Q: The target is a STAS domain-containing protein from Alphaproteobacteria: MGMKSDMAATVSLPPVLDITAAAPLAADLMAARGKDVSVDGSKVEKIGAQCIQVLLSAVATWVNDGMEFELARPSPVLVERLGIAGLEPANFSARNA

The starting nanobody, numbered sequentially like the target, is: QLQLVETGGGLVKPGGSLRLSCVVSGFTVSDYALAWVRQAPGKELEWVSSIIAAFGFSYYEDSVKGRFTISTDNAKNTLYLQMSSLKPEDTAVYYCARHEPSDDGLSYWGQGTQVTVSS

In silico complex, binder last:
Amino acid sequence: MGMKSDMAATVSLPPVLDITAAAPLAADLMAARGKDVSVDGSKVEKIGAQCIQVLLSAVATWVNDGMEFELARPSPVLVERLGIAGLEPANFSARNA
Amino acid sequence: QLQLVETGGGLVKPGGSLRLSCVVSGFTVSDYALAWVRQAPGKELEWVSSIIAAFGFSYYEDSVKGRFTISTDNAKNTLYLQMSSLKPEDTAVYYCARHEPSDDGLSYWGQGTQVTVSS
């Protein structure tokens, strides 16, 4: 037990995550680096491979940093698109033991 | 203070090449997502390319794919845009900028560098 120095961050995914959203998404995630992060996927209506790659790279970054990462409230469309890529929401979870 | 300075523009013939540089001070290029944008005379700003150096990803607008390459040099804290197979429609003022979180768009624009592609 112990109080973390910073509050956990929340990053809300926009409805459309095409190639033009990849760099802005990375900016949101990098601003939260150093904190546990909850990524809210509830509004997602479309997601492309470039943004999935950004999310995967972010999970790897949080794992290496020893910080928690979760994909919260993934929309049905988000779950479907991840499944087409051979992924599931659990692949976007990082817990530090 | 935060500063981005674009250089490397000039007059070049169609089919030619140029390398634009964006020297960054006040933050580390590998800590942020960075972009090149351009504005042709009488037109709105157009996104050209972005790089997420920390993740190793680069992205390009369709009309420049295969002709332009975005990169960074962390030792020099500099962002580059290598342009080849230049066309008259690439004529514009080119700016580098930093992607901001939370839909704040692009910030810390430099003064820009003019690229003119003409016979």

A: All structures and binding outcomes here are computed predictions, not measurements.

Q: What does V29I+F57L do to the nanobody?

A: It ranks far better and becomes the incumbent, the design that further mutations build on. In CDR2, Phe57 lies against the target's helical Gln53, Val54 and Ser57; the smaller Leu57 keeps Gln53 and Val54. Nearby, binder Ala54 gains target Met30, and binder Phe55 gains Met30 and Thr61, so the loop may settle differently. Position 29 in CDR1 makes no steady contact either way, but neither mutation can be credited alone.

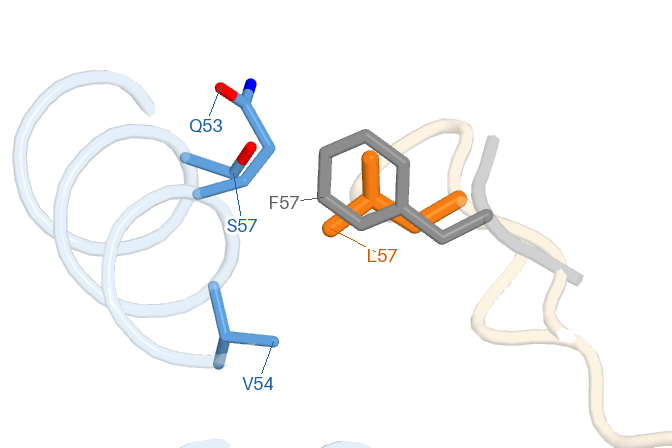
F57L beside target Gln53, Val54 and Ser57, with the old side chain gray, the new one orange and target residues blue. The close-ups each come from a single predicted structure, whose polar contacts are dashed; some don't hold up in repeat predictions, and the text doesn't count them.

Q: How about P101G in CDR3?

A: Predicted binding is improved, and the mutation is kept. Pro101 rests on target Asp28 and Ala31, whereas glycine only grazes Pro24, Ala27 and Asp28. However, binder Ser102 adds a hydrogen bond to Asp28, and binder Ile52 and His99 regain target Ala23 and Pro24, respectively. Removing the rigid proline ring may let its neighbors fit more closely.

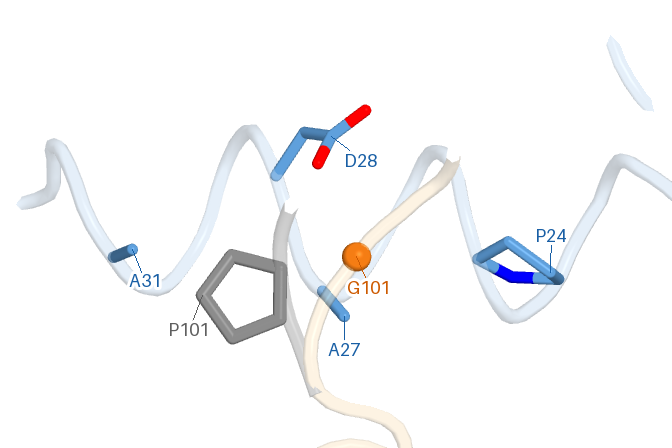
P101G with target Pro24, Ala27, Asp28 and Ala31.

Q: And I52L+F55I, both in CDR2?

A: That variant ranks far worse. In the incumbent, Ile52 covers target Ala23 and Ala26, while Phe55 spans target Ala26, Met30, Val54, Ser57, Ala58 and Thr61. The variant cannot be placed reliably, so its contacts are unknown. Losing a broad ring that bridges helices is a plausible cause, though the mutations are not separated here.

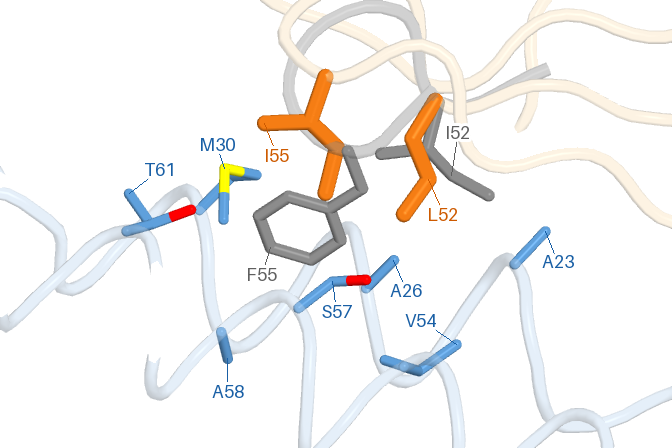
I52L+F55I among target Ala23, Ala26, Met30, Val54, Ser57, Ala58 and Thr61.

Q: What happens with G105E in CDR3?

A: It comes out far behind in the prediction. Neither residue steadily touches the target, although binder Tyr59 loses a hydrogen bond to target Gln53. The contacts do little to explain so large a drop; perhaps the loop needs glycine's flexibility or tolerates the charge poorly.

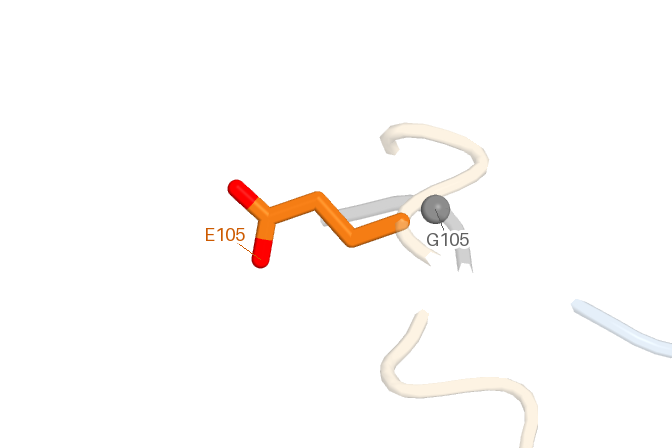
G105E, with no target residue near enough to draw.

Q: How does S50E, in CDR2, compare?

A: Predicted binding is greatly reduced. Serine only brushes target Ala23, while glutamate presses against it. Closer contact probably comes at a price, since alanine's methyl group offers a carboxylate nothing in exchange for lost water.

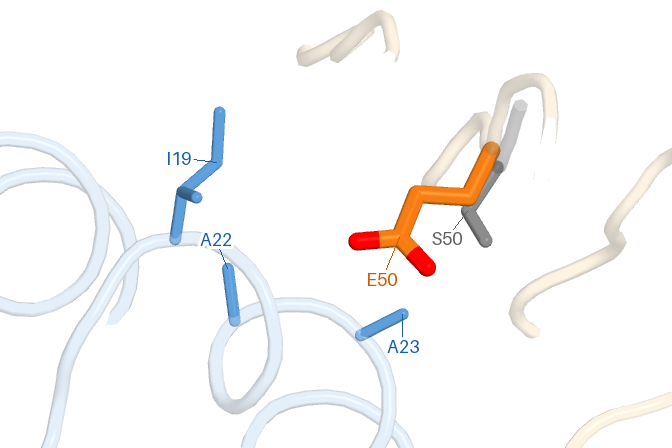
S50E near target Ile19, Ala22 and Ala23.

Q: What if the binder takes G101M?

A: It ranks far worse, so glycine stays. The light contact with target Pro24, Ala27 and Asp28 gives way to a model with no trustworthy placement. A long side chain may not fit where CDR3 approaches this helix.

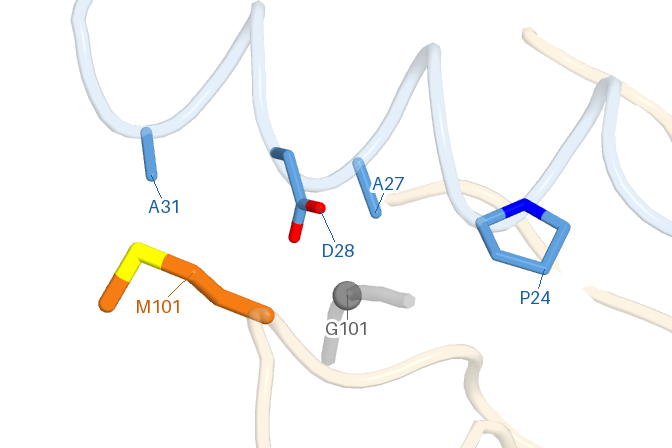
G101M alongside target Pro24, Ala27, Asp28 and Ala31.

Q: Where does D31S+I52L land?

A: Behind the incumbent in the prediction. Binder position 31, in CDR1, skims target Met30 as either aspartate or serine, and Leu52 meets target Ala23 and Ala26 as isoleucine does. Binder His99 loses target Pro24, which may matter, but the loss cannot be assigned to either mutation.

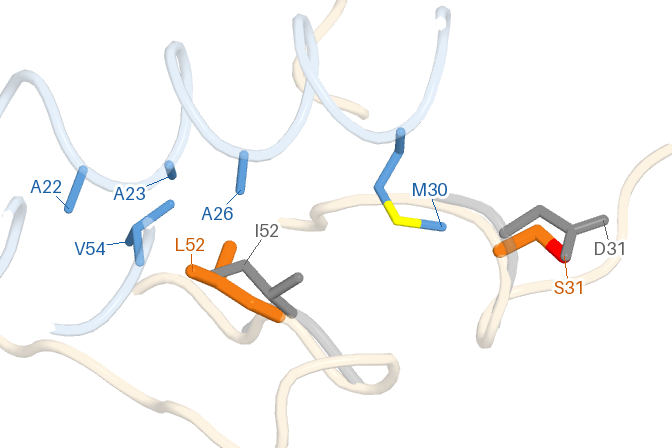
D31S+I52L with target Ala22, Ala23, Ala26, Met30 and Val54.

Q: What about S30E+A54L?

A: This variant ranks better, and both mutations carry forward. In CDR1, Glu30 only grazes target Met30, as serine does. In CDR2, Leu54 takes over alanine's contact with that methionine and offers it more nonpolar surface. That could explain the gain, though Glu30 may contribute. It comes despite binder Ile52 losing target Ala23 and binder Phe55 losing target Met30 and Val54.

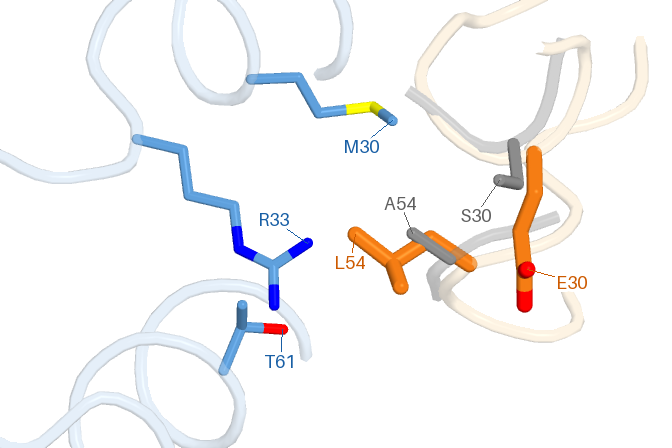
S30E+A54L beside target Met30, Arg33 and Thr61.

Q: And L54F at that same CDR2 position?

A: Predicted binding is essentially unchanged, so Leu54 remains. Phenylalanine keeps target Met30 and also reaches Thr61 and the loop residue Arg33, while binder Ile52 recovers target Ala23. There appears to be room for a ring, but leucine may already supply the useful hydrophobic contact.

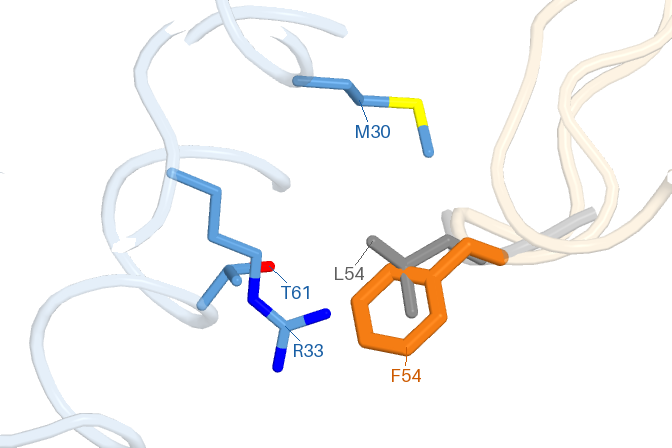
L54F with target Met30, Arg33 and Thr61.

Q: How does L57I fare?

A: It ranks worse. Leucine lies against target Gln53 and Val54, but isoleucine retains only Gln53. The side chains are equal in size, so branching nearer the backbone probably puts the nonpolar Val54 out of easy reach.

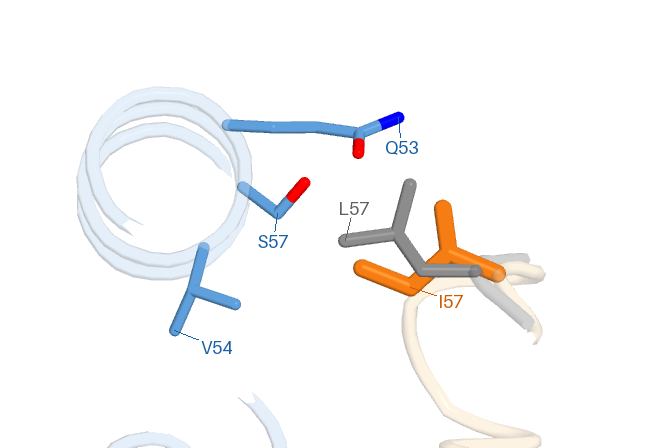
L57I next to target Gln53, Val54 and Ser57.

Q: What does I52L do by itself?

A: It comes out behind in the prediction. The incumbent's Ile52 sits on target Ala26, and leucine adds Ala23. Binder Leu54 also gains target Arg33, and binder Phe55 regains target Met30. These additions do not explain the decline; isoleucine's shape may simply suit CDR2 better. The result suggests that I52L contributes to the losses of both earlier pairs containing it.

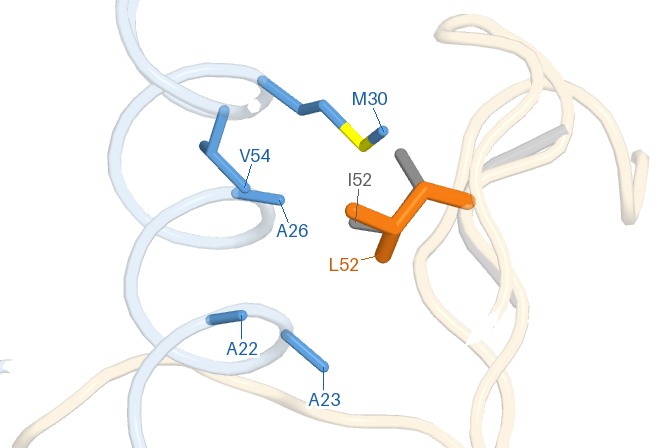
I52L among target Ala22, Ala23, Ala26, Met30 and Val54.

Q: What comes of I52W+F55Y?

A: Predicted binding is sharply reduced, and the nanobody sits differently. Ile52 on target Ala26 becomes Trp52 on target Pro14 and Ala21. Phe55 on target Ala26, Ser57 and Ala58 becomes Tyr55 on target Pro14, Pro24 and Asp28. The original site may be too tight for the indole, the added hydroxyl or both.

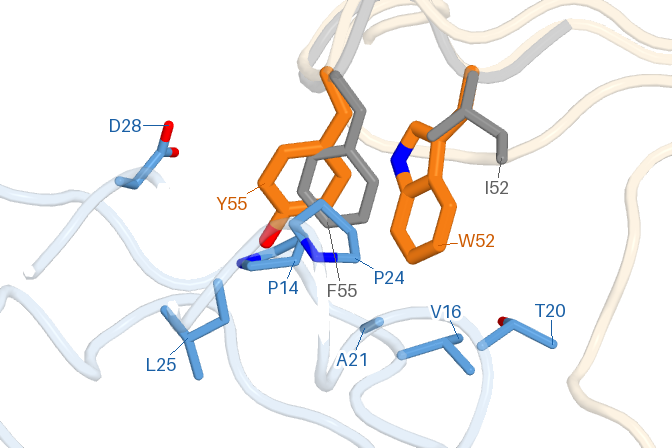
I52W+F55Y, with the old binder overlaid on the new pose, near target Pro14, Ala21, Pro24 and Asp28.

Q: And G101F in CDR3?

A: It ranks far worse. Where glycine skims target Pro24, Ala27 and Asp28, the ring leans on Ala31. Binder His99 loses target Pro24 and binder Ser102 loses a hydrogen bond to Asp28, although binder Leu54 gains target Arg33. Proline, methionine and phenylalanine all trail glycine, suggesting that bulk or reduced flexibility here keeps the loop from seating.

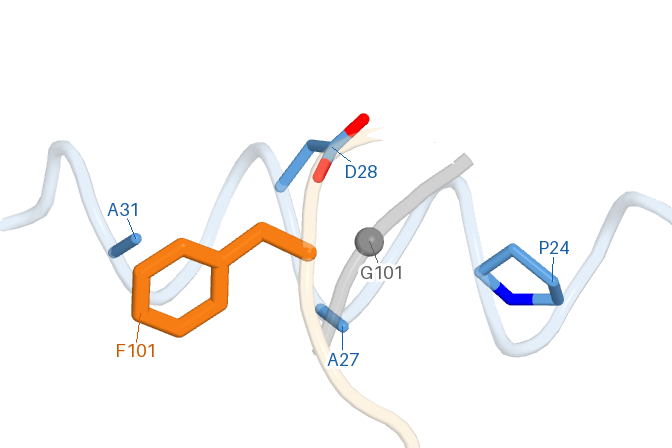
G101F beside target Pro24, Ala27, Asp28 and Ala31.

Q: What is the result for L57H+S102D?

A: The pair falls far behind in the prediction, with no dependable bound arrangement. The incumbent's Leu57 contacts target Gln53 and Val54, and its Ser102 hydrogen-bonds to target Asp28. An aspartate could repel Asp28, and histidine is a more polar partner for Val54. Either or both could be responsible.

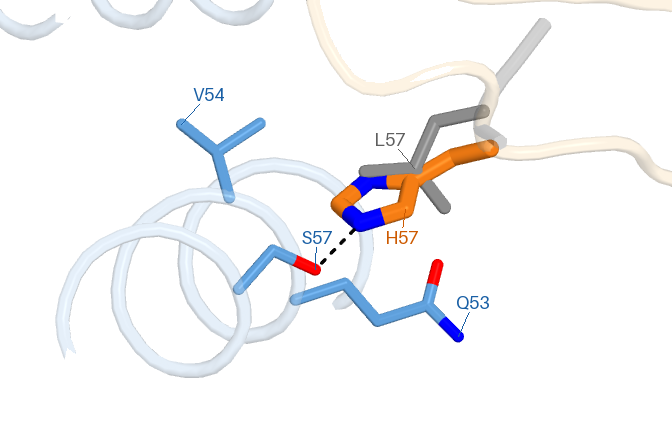
L57H near target Gln53, Val54 and Ser57.

Q: How does D31L+H99M turn out?

A: It ranks far worse. Binder position 31 still only brushes target Met30. In CDR3, His99 covers target Ala23 and Pro24, while methionine keeps only Pro24. Elsewhere, binder Trp47 gains target Thr20, binder Phe55 regains target Val54, and binder Tyr59 hydrogen-bonds to target Gln53, without making up the difference. Histidine's flat ring may fit better, but an exposed Leu31 could also hurt.

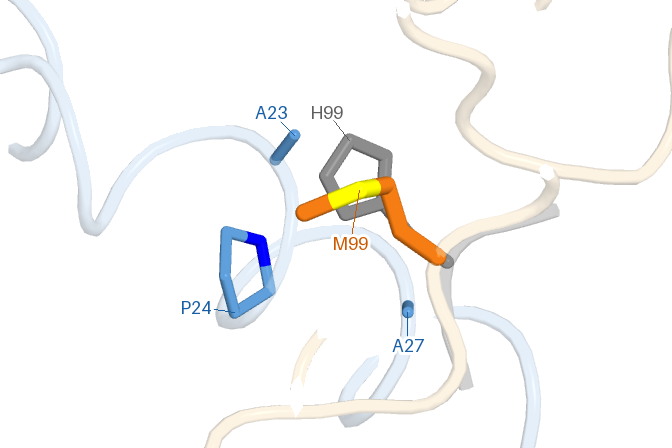
H99M with target Ala23, Pro24 and Ala27.

Q: What about D103S?

A: It ranks about level, and the incumbent stays. Neither side chain at this CDR3 position holds a steady contact with the target, so the charge seems to matter little.

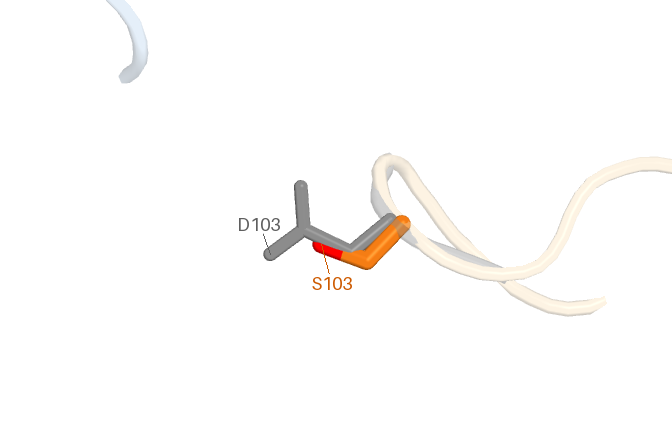
D103S, with no target residue within drawing distance.

Q: Which design is best overall?

A: The one carrying V29I+S30E+A54L+F57L+P101G, which ranks far better than the start and has a confidently predicted interface: QLQLVETGGGLVKPGGSLRLSCVVSGFTIEDYALAWVRQAPGKELEWVSSIIALFGLSYYEDSVKGRFTISTDNAKNTLYLQMSSLKPEDTAVYYCARHEGSDDGLSYWGQGTQVTVSS

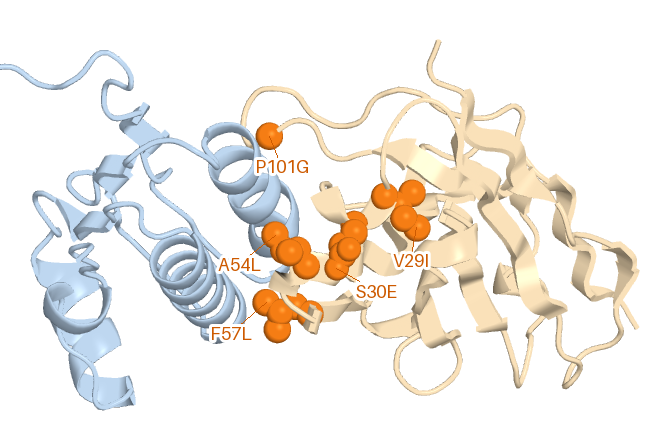
The whole final complex, with the target pale blue, the binder pale orange and side chains that differ from the start as orange spheres.

Q: What does this target want from a binder?

A: The predictions favor closely fitted nonpolar side chains against its helices. Binder Ala33 meets target Ala23. From CDR2, Ile52 rests on target Ala26, Leu54 on target Met30, Phe55 on target Ala26, Ser57 and Ala58, and Leu57 on target Gln53 and Val54. Shape counts: isoleucine is preferred at 52 and leucine at 57, while 54 accepts leucine or phenylalanine. Binder Tyr59, never varied, lies against target Ile19, Ala22 and Gln50 and hydrogen-bonds to the Gln50 backbone.

In CDR3, the favored arrangement has His99 on target Ala23 and Pro24, glycine at 101, and a small, neutral Ser102 hydrogen-bonding to target Asp28. The predictions disfavor bulk at binder position 101 and glutamate at 50 or 105. Replacing binder Phe55, His99 or Ser102 also looks risky, though that evidence comes only from paired mutations.